Antibody Fv design against a TOBE domain-containing protein from Hydrogenimonas sp.

The binder covers a surface of this TOBE domain-containing protein made mostly of β-strands, with a few adjoining loops. The heavy chain (HC) lies over a largely hydrophobic patch with a lysine beside it and also reaches an acidic loop, while the light chain (LC) lies on more polar strands. All structures and changes in binding described here come from computation, not experiment.

Target sequence: MNRIPATLTRIETFEGVSQLFFDADGTSLTMVGLELPKGAKVGATVTLGIKATHIIPARDIPEEMAISNALPVHIETIEKGHILSVVILRFDEIPLEAIVPADIFESLGLQENEKGYALFQASELSILEILP

Starting Fv: VH: EVQLQESGPSLVKPSQTLSLTCSVTGDAVDFHDWSWIRKFPGNKLEYMGYIKLNGRTYYHPSLKSRISITRDTSKNQYYLQLNSVTTEDTATYYCARNKKGYWGQGTSVTVSS VL: DIVLTQSPATLSVTPGDSVSLSCRASQSIQVALHWYQQKSHESPRLLIKYASKSMSGIPSRFSGSGSGTDFTLSINSVETEDFGMYFCQQLFSSPYTFGGGTKLEIK

Numbering runs sequentially along each chain and follows no antibody scheme. Binder residues are marked HC or LC, and unmarked residues are the target's. Each mutant is made from the best design so far, called the reference, and compared with it.

When the HC swaps F to I at position 31 and K to R at position 100 are introduced into the starting design, predicted binding is greatly weakened. In the reference, HC F31 of CDR-H1 rests against P72, V73, H74, K115 and Y117, and HC K100 of CDR-H3 forms a salt bridge with D25. The mutant cannot be placed reliably on the target. Arginine keeps the charge, whereas isoleucine lacks the broad ring, so poorer coverage of the patch is plausible, though either swap could be responsible. Both are dropped.

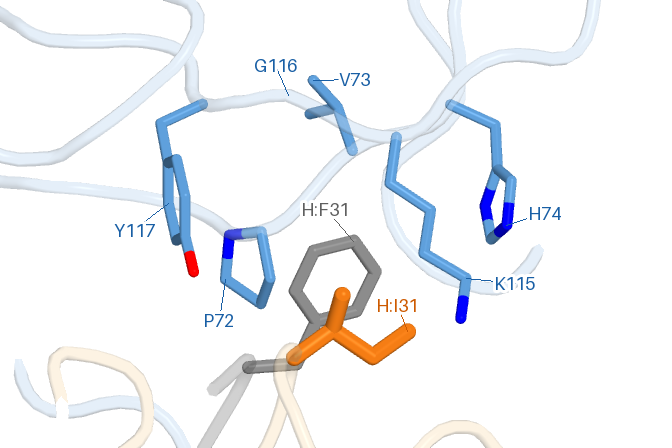
F to I at HC position 31 beside P72, H74, K115 and Y117, with the old side chain gray, the new one orange and target residues blue. Throughout, dashed lines are the polar contacts of just the one model drawn; the text follows the consensus of the predictions, so the two can differ.

With D to M at HC position 30 and L to A at HC position 53 in place, the target is predicted to be engaged far worse than by the reference. HC D30 of CDR-H1 pairs with K115 and hydrogen bonds to Y117, while HC L53 of CDR-H2 leans on I61 and Y117. No dependable complex emerges. Methionine removes a charge and alanine removes hydrophobic bulk, and their effects cannot be separated. Neither is kept.

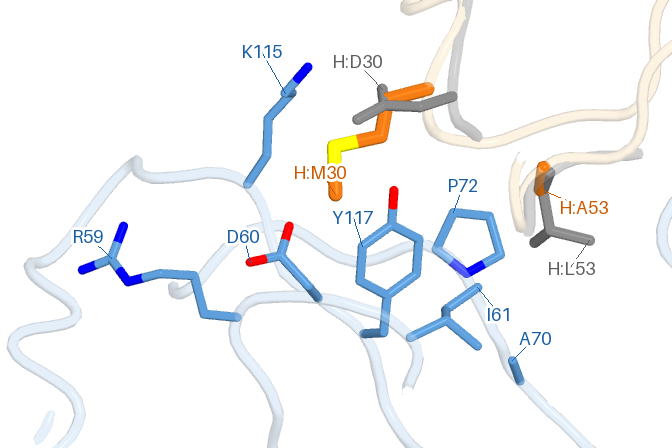
D to M at HC position 30 and L to A at HC position 53, overlaid on the reference pose near I61, K115 and Y117.

Carrying Q to G at LC position 30, the Fv is expected to be a much weaker binder than the reference. LC Q30 of CDR-L1 lies against R10 and V42 and hydrogen bonds to the backbone of I11. The mutant's placement is uncertain. Glycine has no side chain to pack and makes the loop more flexible, either of which could explain the loss. Glutamine stays.

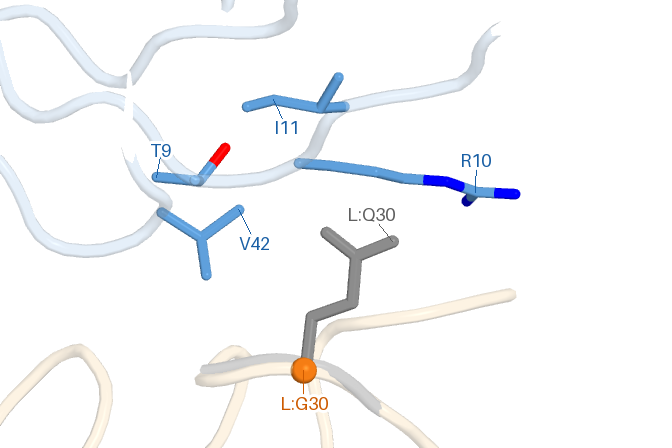
Q to G at LC position 30, overlaid on the reference pose near R10, I11 and V42.

Due to W to Y at HC position 34 and S to L at LC position 54, the modelled interaction is reinforced. These positions, in CDR-H1 and CDR-L2, make no lasting contact with the target before or after. Elsewhere HC F31 slips off V73, HC R97 loses its hydrogen bond to the backbone of D25, and HC K100 stops packing against D25. The contacts therefore do not explain the gain, and neither swap can be credited alone. This mutant becomes the reference.

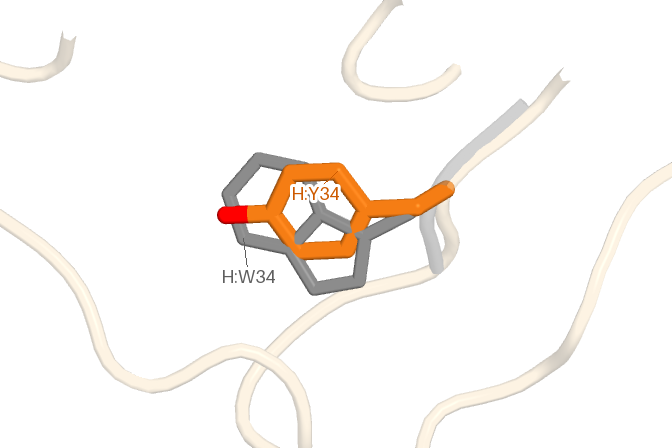
W to Y at HC position 34, with no target residue near enough to draw.

When Y to R at LC position 50 is introduced, predicted binding is sharply weakened. LC Y50 of CDR-L2 lays its ring against T9 and D23. Arginine could in principle pair with D23, but the mutant finds no convincing pose. The flat ring may matter more than an opposite charge, and the nearby R10 may repel an arginine. The swap is discarded.

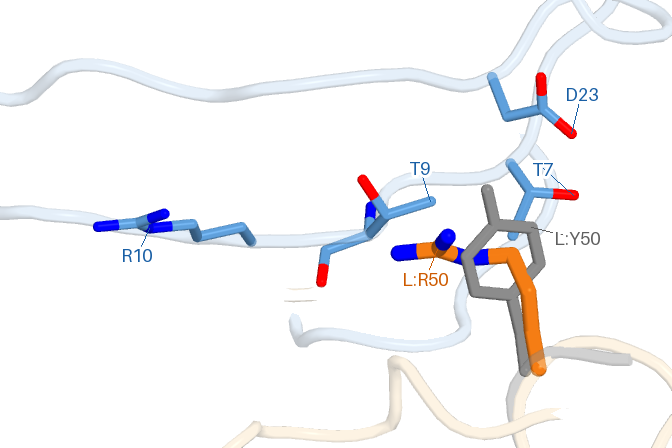
Y to R at LC position 50, overlaid on the reference pose near T9, R10 and D23.

With the HC swaps D to E at position 30 and F to P at position 31 in place, the target is predicted to be engaged much worse than by the reference. The original pair holds K115 and Y117 and covers P72 and H74, and the new pair gives no trustworthy complex. Glutamate keeps the charge on a longer arm, while proline removes the aromatic ring and constrains the backbone. Both mutants lacking HC F31 fare badly, which suggests the ring matters, although each carries a second swap. The reference stands.

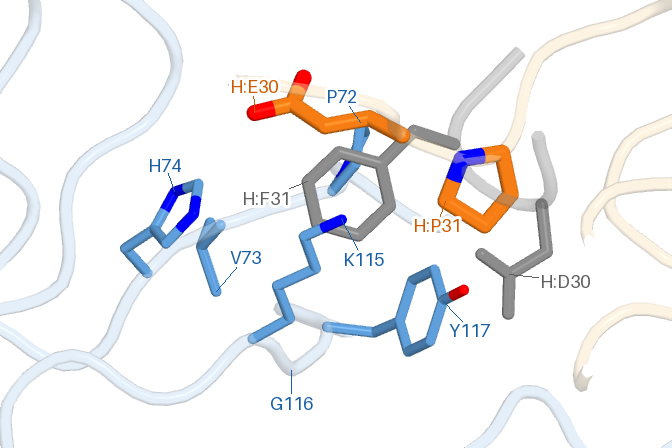
D to E at HC position 30 and F to P at HC position 31, near P72, H74, K115 and Y117.

Carrying V to T at LC position 31, the Fv is predicted to be a far weaker binder than the reference. LC V31 of CDR-L1 nestles against T9, V42 and G43, and the mutant has no well-defined position on the target. Threonine has nearly the same shape but trades a methyl for a hydroxyl, which probably gives up water here without finding a hydrogen bond partner. Valine is retained.

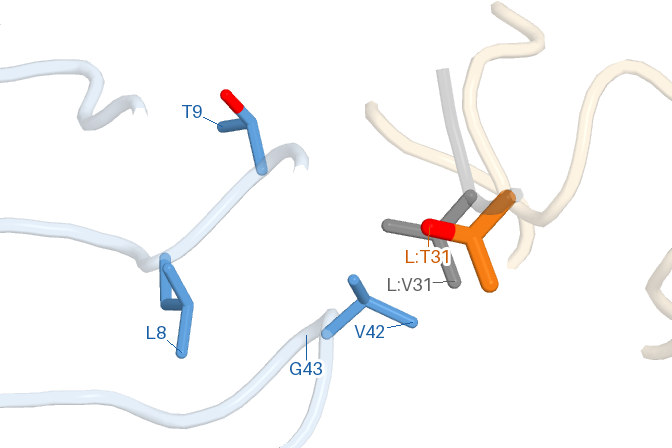
V to T at LC position 31, overlaid on the reference pose near T9, V42 and G43.

Due to L to H at HC position 53, the computed interaction is severely undermined. HC L53 touches I61 in the current reference, and with histidine the binding mode becomes uncertain. A rigid, polar ring is likely a poor match for that aliphatic side chain. The swap is not carried forward.

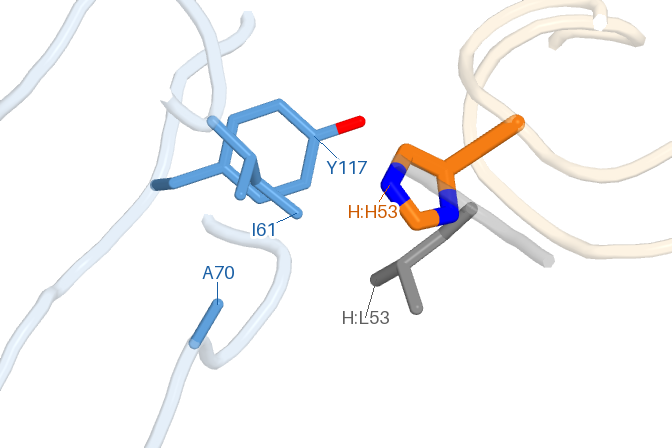
L to H at HC position 53, near I61, A70 and Y117.

When N to T at HC position 54 is introduced, predicted binding is left essentially unchanged. This CDR-H2 residue sits against I61 both as asparagine and as threonine, so the contact seems not to depend on the amide. The reference keeps asparagine.

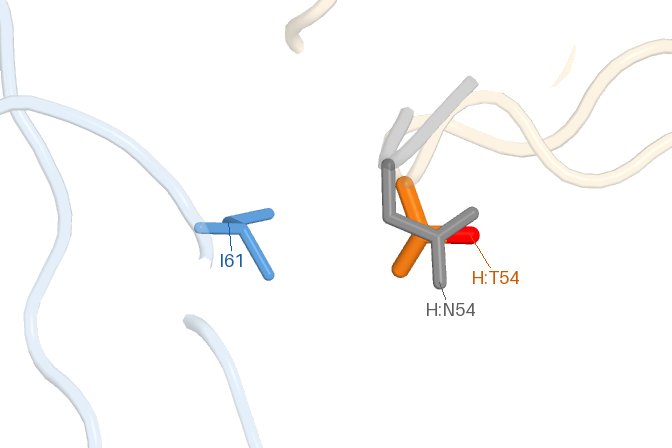
N to T at HC position 54, beside I61.

With L to M at HC position 53 in place, the target is predicted to be engaged better than by the reference. Leucine touches only I61, whereas methionine also reaches A70 and P72, and HC K100 packs against D25 again. A longer, flexible, nonpolar side chain appears to follow this hydrophobic surface more closely, a reading consistent with the poor results for histidine and for the mutant containing alanine. This is the new reference.

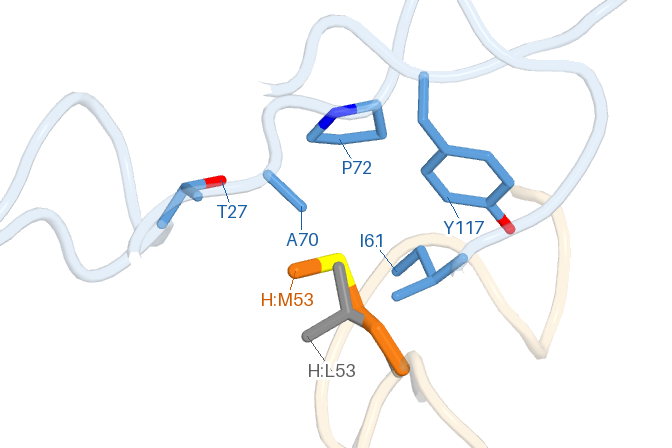
L to M at HC position 53, near I61, A70, P72 and Y117.

Carrying D to N at HC position 30 and Y to F at LC position 50, the Fv is expected to be a weaker binder than the reference. HC N30 keeps the hydrogen bonds to Y117 but loses the salt bridge with K115. LC F50 still covers T9 and D23 but lacks the hydroxyl for the hydrogen bond that tyrosine makes to D23 in this reference. LC K49 gains a salt bridge with D23, and HC F31 loses touch with H74. Either lost polar contact could contribute, and both swaps are set aside.

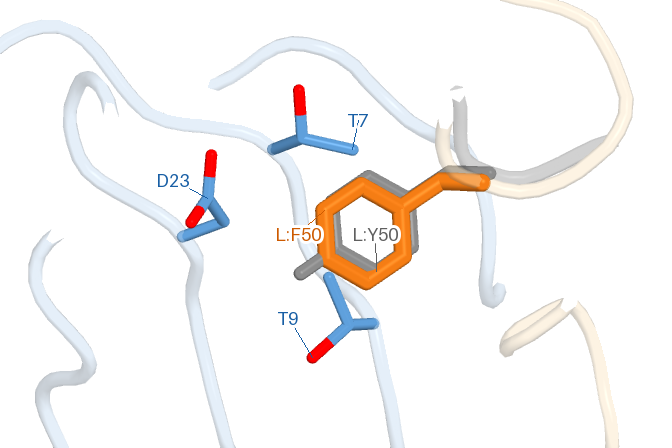
Y to F at LC position 50, near T7, T9 and D23.

Due to D to I at HC position 30, the predicted interaction is undermined. The backbone hydrogen bond to Y117 survives, but the side-chain hydrogen bond and the salt bridge with K115 are gone. HC A28 now rests on K115, apparently without making up the difference. This lone swap suggests that the aspartate's polar contacts are worth having, so aspartate stays.

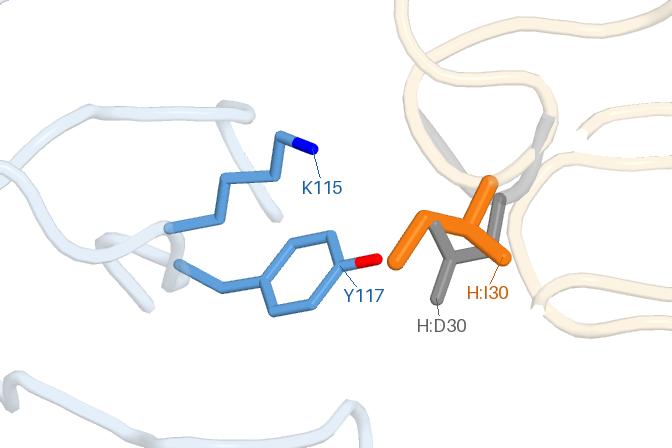
D to I at HC position 30, beside K115 and Y117.

When V to T at LC position 31 is introduced again, now alongside HC M53, predicted binding is greatly weakened. Valine sits against T9 and V42, and threonine again yields no reliable complex. The repeat supports a preference for a nonpolar side chain here, and the reference is unchanged.

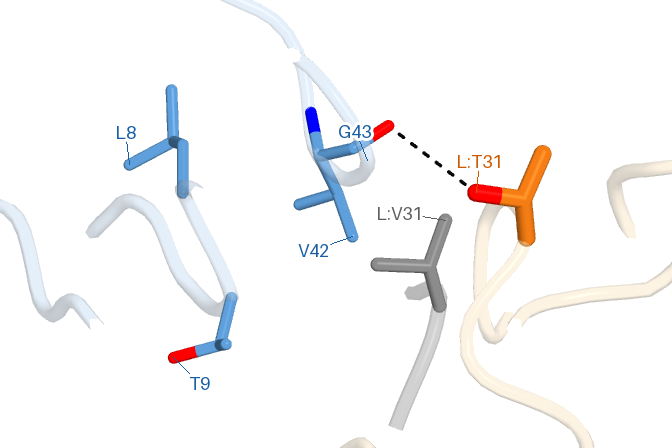
V to T at LC position 31, near T9, V42 and G43.

With P to S at LC position 95 in place, the target is predicted to be engaged better than by the reference. Neither residue at this CDR-L3 position stays in contact with the target, though HC M53 now also touches Y117. Removing proline might let the loop or the chain pairing adjust, but the contacts do not establish a cause. The swap is kept.

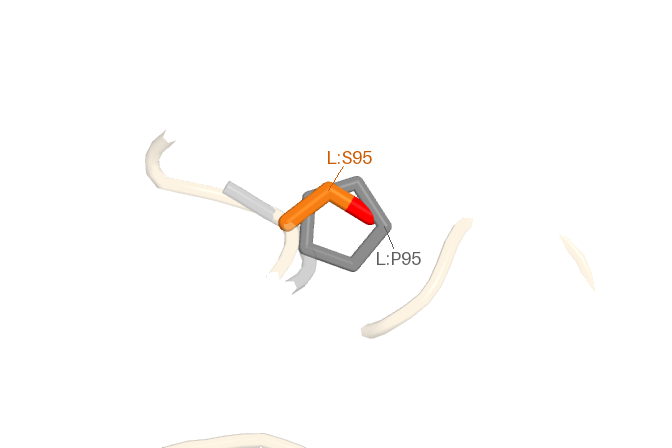
P to S at LC position 95, with no target residue near enough to draw.

That mutant is the best design overall, with a confidently modelled interface and far better predicted binding than the start. It carries W to Y at HC position 34, L to M at HC position 53, S to L at LC position 54 and P to S at LC position 95.

Final Fv: VH: EVQLQESGPSLVKPSQTLSLTCSVTGDAVDFHDYSWIRKFPGNKLEYMGYIKMNGRTYYHPSLKSRISITRDTSKNQYYLQLNSVTTEDTATYYCARNKKGYWGQGTSVTVSS VL: DIVLTQSPATLSVTPGDSVSLSCRASQSIQVALHWYQQKSHESPRLLIKYASKLMSGIPSRFSGSGSGTDFTLSINSVETEDFGMYFCQQLFSSSYTFGGGTKLEIK

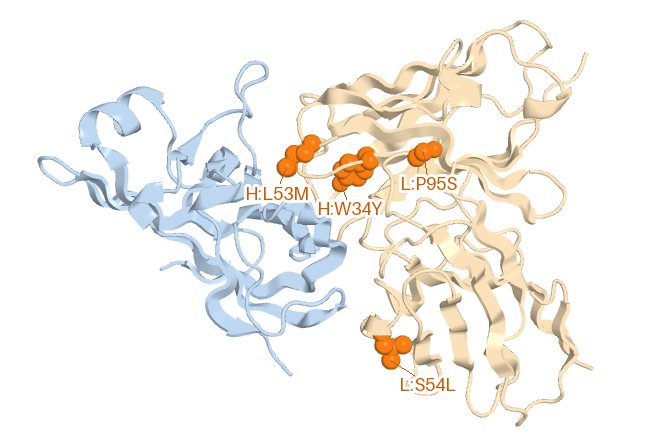
The whole final complex, with the target pale blue, the binder pale orange and side chains that differ from the start as orange spheres.

On the HC side, the predictions favor an aspartate at position 30 for K115 and Y117, and a flexible hydrophobic side chain at 53 spanning I61, A70, P72 and Y117. They probably also favor an aromatic ring at 31 over P72, H74 and Y117, though it is never changed alone. HC position 54 accepts asparagine or threonine. On the LC side they favor glutamine at 30 against R10, I11 and V42, valine at 31 against T9 and V42, and tyrosine at 50 over T9 and D23. HC K99, HC K100, LC K53 and LC F92 add contacts with S28, D25, T45 and R10 respectively, but their individual worth is untested.

The predictions argue against a polar side chain at LC 31 or HC 53, glycine at LC 30, arginine at LC 50 and loss of the charge at HC 30. They also suggest exploring loop positions that do not touch the target, since most of the retained swaps lie there.